# An antibody Fv against a 2Fe-2S ferredoxin-type domain

Our target was a 2Fe-2S ferredoxin-type domain-containing protein from Bdellovibrionota, possibly just one domain of it. The site was a helix and the loops around it.

Target sequence: MPSVSISLNPDKPEEIQELEVELNQTIFDECEQKGIKLPHGCLAGSCGSCRIEVIEGSELLKPPSLIEQNTIDALKEEMIERYGEEFITGKEIRLSCRTRLINDGNVSFRPIK

Starting antibody: VH: QVQLVQSGAEVKKPGSSVKVSCKASGGSISEDLISWVRQAPGQGLEWMGWILPIIRLTNYAQKFQGRVIITADESSNTAYMELNSLKSEDTAVYYCAKFRDDDDDDPDTDGGDVLDIWGQGTMVTVSS VL: DIVLTQTPLSLPVSLGDQASISCRSSQSLLYNGGYNYLHWYLQKPGQSPKLLIYKASNRYSGVPDRFSGSGSGTDFTLKISRVEAEDLGVYFCSQQVKDLRATFGAGTKLELK

Backbone model:
Amino acid sequence: MPSVSISLNPDKPEEIQELEVELNQTIFDECEQKGIKLPHGCLAGSCGSCRIEVIEGSELLKPPSLIEQNTIDALKEEMIERYGEEFITGKEIRLSCRTRLINDGNVSFRPIK
Amino acid sequence: QVQLVQSGAEVKKPGSSVKVSCKASGGSISEDLISWVRQAPGQGLEWMGWILPIIRLTNYAQKFQGRVIITADESSNTAYMELNSLKSEDTAVYYCAKFRDDDDDDPDTDGGDVLDIWGQGTMVTVSS
Amino acid sequence: DIVLTQTPLSLPVSLGDQASISCRSSQSLLYNGGYNYLHWYLQKPGQSPKLLIYKASNRYSGVPDRFSGSGSGTDFTLKISRVEAEDLGVYFCSQQVKDLRATFGAGTKLELK
């Protein structure tokens, strides 16, 4: 059964919420339907407000589109300028409003404000 | 069903500016990438830049950096391209074109991750 | 920028001929391990470009099946199995892989002998 594990509170990373999800639905929409509030802006799928860090299970996700990847790259450049390259080193950044679980399994992630 | 309708032809003098509009109907431009491409008479296609309206992110071809300004007004569903310091070699048909994200809920079988919808073009003539 | 080189630049044909147009890219157009982001357009005089083939081999809606695209990486081909009068015009290849920056081939004019 496809599922996600969400670390919503950065001060308490051990607090994980698990959620069964349907394949080919966005992570944002599945969380919204189940009352889990993620950062967002446009809900249009192109903005950077719905960003998450994928911790595990990235191979279960649909790869980023050209627009999503371009938005991710722009966000990374902004974060590097503001916080330094170390802030993003080793992190996989996705947009929860565009990220779909396409294979059975568990993906763990946390939102980035 | 999305259509892009551009403003009418313009005749300009060297040193002036032009602002071409590109109004969308049948869908919002906010999520789509809007590109501007020009074509001088008898020549090929030349990309000028794009805007992603939702985050106001722009990217300009180096040739036009400093002379082109691409904007969008989401409330009127219209993108704009302004080209400054016009020269005779800027005489061309200017097109807007839409790049739709293939990662929509049910990707259409018609296009995606490609400039698939084009405006009708705006002839800009620069002559003294 | 990614340079697209079309050959030939002029292709004289008789109606009913098979036609073949080549596009070579200075860099690979393969993105996310599965898609070749090379597109083909036909432009008739006084008209905007019309999409024919996208992602190397996918026919756009309304495009006759006598048009086919093939290729991978850096080498791509557009074929017309039997040229008709409505197929005459200028063919362009195009890509927007890196940073969504578009480039175009110089064009191939398909014209009657």
């Amino acid at each position: 059964m496809p599922s996600v594990s969400i670390s919503l509170n950065p001060d308490k990373p051990e607090e994980i919420q698990e959620l069964e999800v349907e394949l080919n639905q966005t992570i944002f929409d599945e969380c919204e339907q189940k009352g889990i509030k993620l950062p967002h802006g446009c809900l249009a799928g192109s903005c950077g407000s719905c960003r998450i860090e994928v911790i595990e299970g990235s191979e279960l996700l649909k790869p980023p589109s050209l627009i999503e990847q371009n938005t991710i790259d722009a966000l990374k450049e902004e974060m590097i300028e503001r916080y330094g390259e170390e802030f993003i080193t080793g992190k996989e950044i996705r947009l929860s409003c565009r990220t779909r679980l396409i294979n059975d399994g568990n993906v763990s992630f946390r939102p980035i404000k | 069903q999305v259509q892009l309708v551009q403003s009418g032809a313009e005749v300009k003098k060297p040193g002036s500016s032009v602002k071409v509009s590109c109004k969308a109907s049948g869908g919002s431009i906010s999520e789509d990438l809007i590109s501007w491409v020009r074509q001088a008479p008898g020549q090929g296609l030349e990309w000028m830049g794009w805007i992603l309206p939702i985050i106001r992110l722009t990217n300009y071809a180096q040739k036009f950096q400093g002379r082109v300004i691409i904007t969008a007004d989401e409330s009127s569903n219209t993108a704009y391209m302004e080209l400054n310091s016009l020269k005779s070699e800027d005489t061309a048909v200017y097109y807007c074109a839409k790049f739709r994200d293939d990662d929509d809920d049910d990707p259409d079988t018609d296009g995606g991750d490609v400039l698939d919808i084009w405006g009708q073009g705006t002839m800009v003539t620069v002559s003294s | 920028d990614i340079v697209l080189t079309q050959t030939p630049l002029s292709l004289p044909v008789s109606l009913g001929d098979q036609a073949s147009i080549s596009c070579r890219s200075s860099q690979s157009l393969l993105y996310n391990g599965g898609y070749n982001y090379l597109h083909w357009y036909l432009q008739k005089p006084g008209q905007s470009p019309k999409l024919l083939i996208y992602k190397a081999s996918n026919r756009y809606s309304g495009v006759p099946d006598r048009f086919s695209g093939s290729g991978s990486g850096t080498d791509f081909t557009l074929k017309i199995s039997r040229v008709e009068a409505e197929d005459l015009g200028v063919y362009f290849c195009s890509q927007q892989v890196k940073d969504l920056r578009a480039t175009f081939g110089a064009g191939t004019k398909l014209e009657l002998k």

Every structure and outcome here was computed from modelled interfaces, not measured. Antibody residues carry H: or L: for the heavy or light chain, numbered sequentially along each; target residues have no prefix.

Picture the helix first, presenting Leu66, Ile67, Gln69 and Asn70. Pro63, Pro64 and Ser65 led into it. Nearby loops supplied Ala44, Ser46 and Cys47, along with the basic Lys62, Arg98 and Arg100. A script chose the mutations, and each variant was compared with the working design, meaning the best so far.

## The helix and its basic neighbours

We begin with H:L52F, H:D101E and L:L100G. The predicted verdict was a large loss. Originally, H:Asp101 hydrogen-bonded to Ser65, touched Ile67 and formed a salt bridge with Arg98. L:Leu100 lay against Leu66, Ile67 and Asn70, while H:Leu52 only grazed the target. The variant could not be placed reliably, but glycine probably sacrificed packing, and glutamate may have been too long.

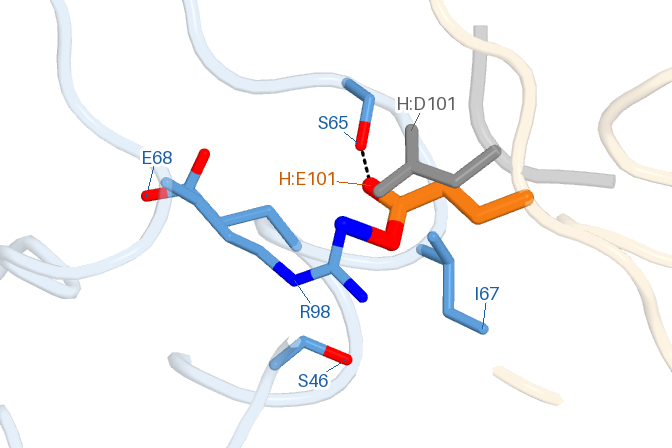
H:D101E near Ser65, Ile67 and Arg98, with the old side chain gray, the new one orange and target residues blue. Here and below, any dashes link polar atoms that lie close in one sampled model; a bond that most other predictions lack is treated as absent in the text.

According to the prediction, the variant with H:D103N, H:D104S, L:N32K and L:R101K bound about as well as the working design, which we kept. Both aspartates had been marginal, and L:101 made no lasting contact either way. L:Lys32 gave up contacts with Pro63 and Pro64, perhaps offset by a new backbone hydrogen bond from H:Glu31 to Arg98.

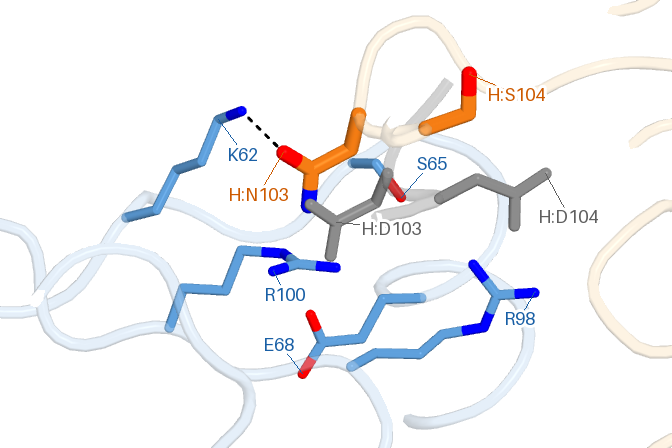
H:D103N and H:D104S beside Lys62, Arg98 and Arg100.

With H:W50F, H:D105E and L:D99L, predicted binding fell below the working design's. H:Trp50 had rested on Asn70, H:Asp105 had paired with Arg100, and L:Asp99 had sat near the similarly charged Asp73. No dependable pose emerged, so we can only suspect that disturbing the first two outweighed any relief of repulsion.

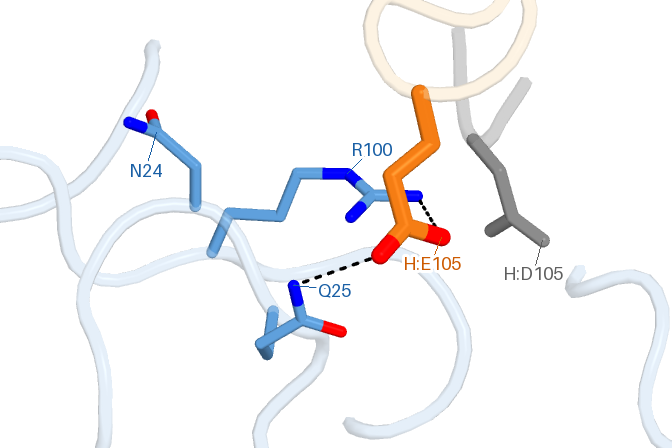
H:D105E with Asn24, Gln25 and Arg100.

Next came H:D101Q, H:D103F and L:Y31R. The computed verdict was a loss. Two negative charges disappeared near the target's arginines, and a positive one replaced the ring lying on Leu66 and Gln69. That suggested poorer charge matching, although the new pose was uncertain.

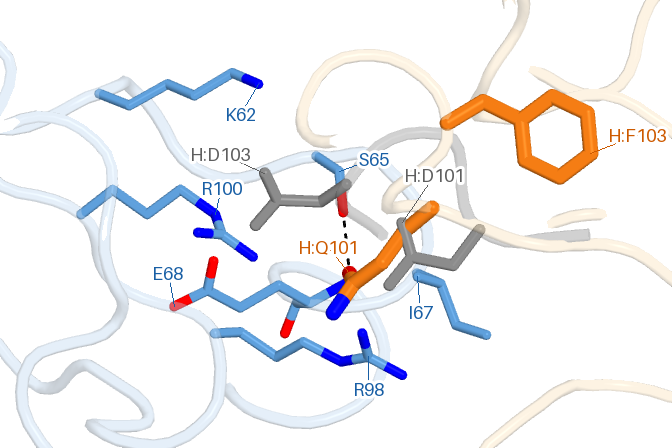
H:D101Q and H:D103F near Ser65, Arg98 and Arg100.

The prediction had the H:R100F, H:D101N and L:Q96F variant binding worse than the working design. The phenylalanines replaced residues that had merely brushed Ile67 and Leu66. Asparagine kept the size of H:Asp101 but lacked its charge for Arg98. Without a trustworthy pose, lost charge and added bulk both remained possible causes.

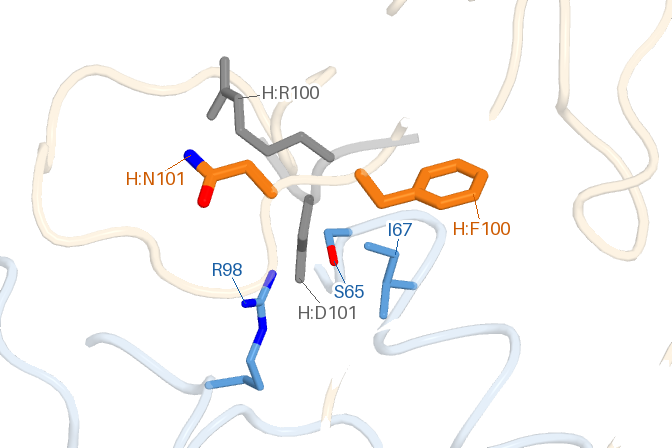
H:D101N and H:R100F beside Ser65, Ile67 and Arg98.

## CDR-H2 and CDR-L1, flanking the helix

The H:I55K, H:D104S and L:V97Y variant outperformed the working design in predicted binding and replaced it. Where H:Ile55 had touched Cys47, lysine lay along Ser46 and hydrogen-bonded to Asn70 and Thr71, natural partners for its amino group. H:Ser104 gained a backbone hydrogen bond to Lys62, while L:97 stayed at the fringe of Leu66. Elsewhere, H:Asp113 engaged Ser65 and Leu66. The added polar contacts plausibly helped.

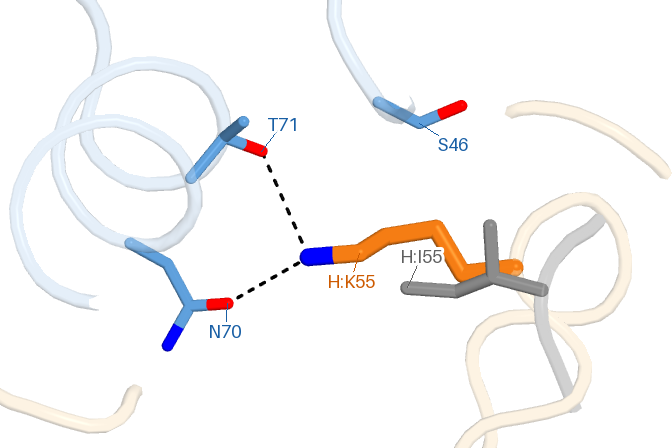
H:I55K with Ser46, Asn70 and Thr71, the old binder overlaid on the new pose.

For L:G33Y, L:Y35L and L:Y37R, the predicted verdict was a loss. L:Tyr33 reached both prolines and hydrogen-bonded to Glu92, L:Leu35 closed onto Pro63, and L:Arg37 retained contact with Leu66. But look at their neighbours: L:Tyr31 left Leu66, and L:Asn32 lost hydrogen bonds to Pro64 and Gln69. The new contacts apparently displaced more useful ones.

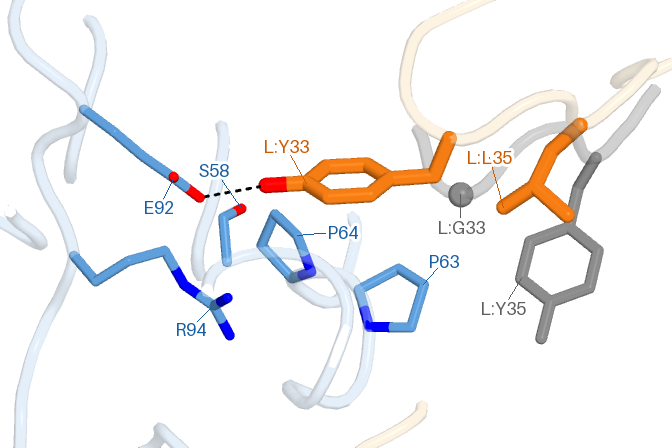
L:G33Y and L:Y35L near Pro63, Pro64 and Glu92.

According to the prediction, the H:L57K, L:Q96E and L:Y97L variant bound far better, and it became the working design. Before and after, H:57 only skimmed Asn70, and both light-chain positions only skimmed Leu66. H:Ile54 gained packing against Ser46, as did L:Leu100 against Ile67, but the contacts did not explain so large a change.

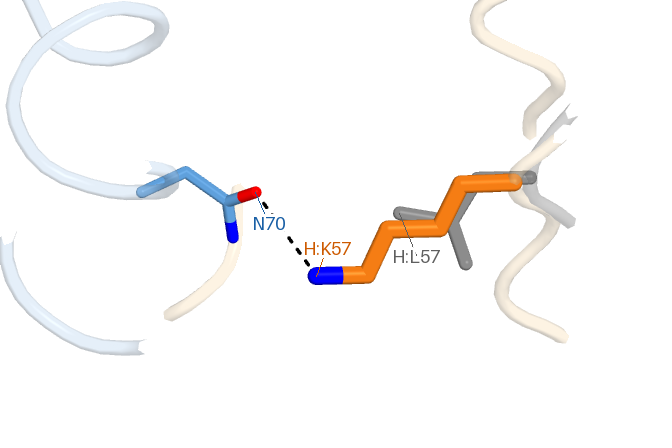
H:L57K beside Asn70.

## The acidic CDR-H3 and the rim of the site

The H:I54L, H:D103K and H:D105N variant underperformed the working design in modelled binding. By now H:Asp103 formed salt bridges with both Arg98 and Arg100; lysine hardly reached either, presumably repelled. H:Leu54 loosened from Ser46, and closer contact of H:Asn105 with Asn24 and Arg100 apparently could not compensate.

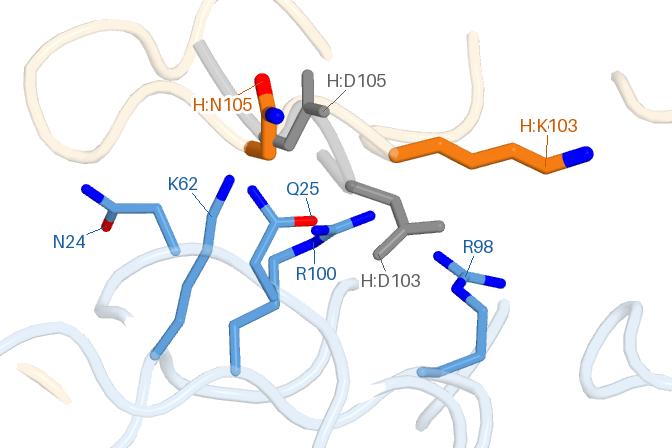
H:D103K and H:D105N with Asn24, Arg98 and Arg100.

Then came H:K55I, H:T109D, L:N32K and L:G33N. The computed verdict was a gain, and all were carried forward. The restored H:Ile55 traded a hydrogen bond to Thr71 for packing against Cys47. L:Lys32 lost a backbone hydrogen bond but spanned both prolines and still bonded to Gln69, while L:Asn33 settled against Pro63. H:109 remained out of steady contact. Elsewhere, H:Asp101 regained its bridge to Arg98. Broader packing may have helped, though no mutation was isolated.

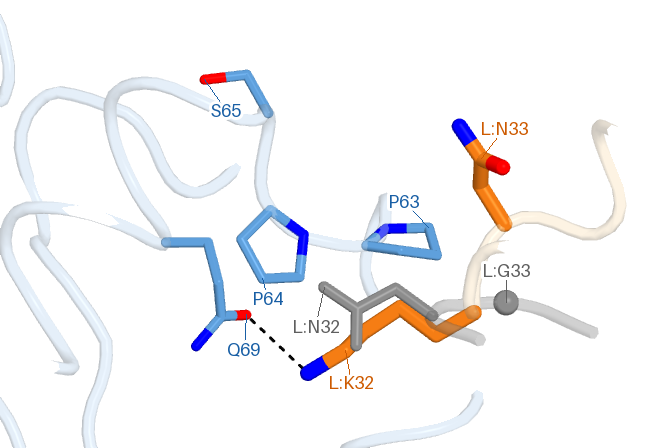
L:N32K and L:G33N near Pro63, Pro64 and Gln69.

The variant with H:F99L, H:S104G, H:D105Y and L:N33D was predicted to bind worse than the working design. H:Phe99 had covered Leu66 and Ile67, whereas the smaller leucine reached only Ile67, a likely cost. H:Tyr105 engaged Asn24 and Arg100 more closely, and the other two positions kept their contacts. Elsewhere, salt bridges from H:Glu31 to Arg98 and H:Asp102 to Lys62 vanished.

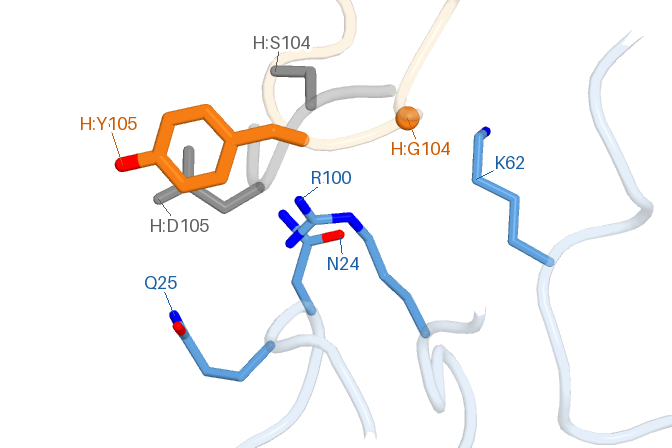
H:D105Y and H:S104G beside Asn24, Lys62 and Arg100.

## Along the helix and its adjoining loops

With H:I55V, L:Y31Q, L:N33S and L:E96R, predicted binding fell far below the working design's. The pose shifted, taking H:55 from Ser46 and Cys47 to Ala74 and Leu75. L:Tyr31 had covered Leu66 and hydrogen-bonded to Pro64 and Gln69; glutamine held none of these, and L:Ser33 let go of Pro63. L:96 stayed peripheral, though its charge reversal may have contributed.

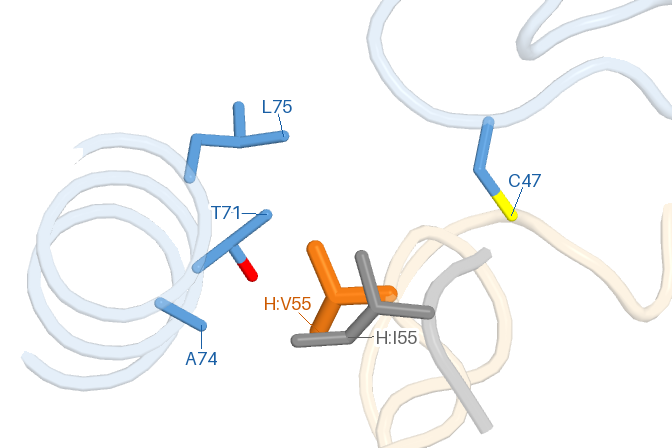
H:I55V with Cys47, Ala74 and Leu75, the old binder overlaid on the new pose.

For H:D101S, L:Y31L and L:L100F, the predicted verdict was a large loss. H:Ser101 kept the hydrogen bond to Ser65 but lost Ile67 and Arg98. L:Leu31, lacking ring and hydroxyl, scarcely met the helix. L:Phe100 kept leucine's partners, making the other two mutations likelier causes.

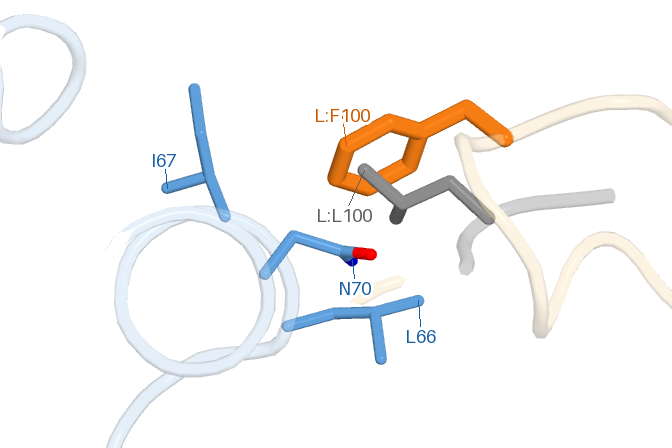
L:L100F against Leu66, Ile67 and Asn70.

According to the prediction, the H:D102Y, H:D103E and H:S104A variant bound far worse than the working design. H:Tyr102 exchanged the Lys62 salt bridge for contact with Ser65, and the already marginal H:104 lost touch. Notice that H:Glu103 lost both arginines despite remaining acidic, suggesting that placement mattered as well as charge.

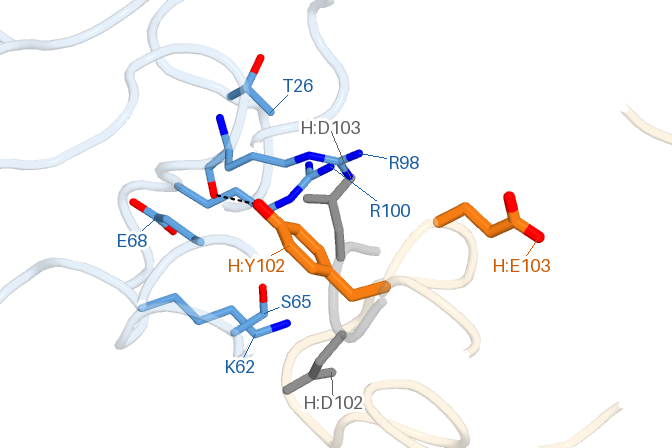
H:D102Y and H:D103E near Lys62, Ser65, Arg98 and Arg100.

## The whole interface

The best design carried H:L57K, H:D104S, H:T109D, L:N32K, L:G33N, L:Q96E and L:V97L relative to the start. It was predicted to bind far better than the starting antibody, with a confidently modelled interface.

Final antibody: VH: QVQLVQSGAEVKKPGSSVKVSCKASGGSISEDLISWVRQAPGQGLEWMGWILPIIRKTNYAQKFQGRVIITADESSNTAYMELNSLKSEDTAVYYCAKFRDDDSDDPDDDGGDVLDIWGQGTMVTVSS VL: DIVLTQTPLSLPVSLGDQASISCRSSQSLLYKNGYNYLHWYLQKPGQSPKLLIYKASNRYSGVPDRFSGSGSGTDFTLKISRVEAEDLGVYFCSQELKDLRATFGAGTKLELK

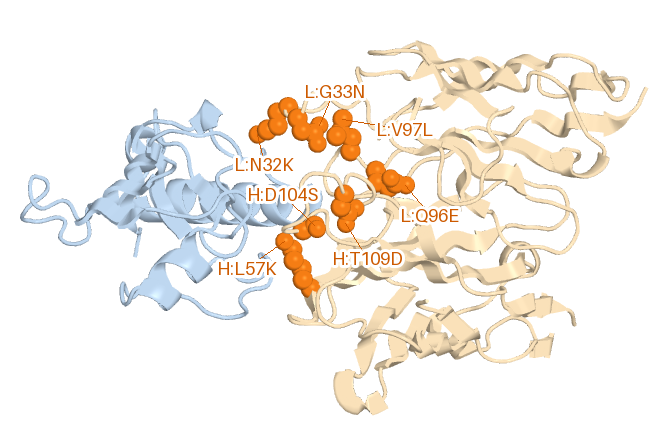
The final complex, with the target pale blue, the binder pale orange and side chains that differ from the start as orange spheres.

So what did this target want? The predictions favored hydrophobic cover for Leu66 and Ile67 from H:Phe99 and L:Leu100, with L:Tyr31 supplying both a ring and hydrogen bonds. They favored short acidic side chains at H:101 to H:103, facing Lys62, Arg98 and Arg100. At the rim, they accepted isoleucine or lysine at H:55, and favored combinations with L:Lys32 and L:Asn33 against the prolines. H:Lys57, L:Glu96 and L:Leu97 were favored as a group, with the lysine eventually hydrogen-bonding to Asn70.

Because mutations always came together, these individual preferences remained inferences. Still, the predictions went against every variant that replaced H:Asp101, L:Tyr31 or L:Leu100, and against those that gained contacts at the rim while giving up cover on Leu66.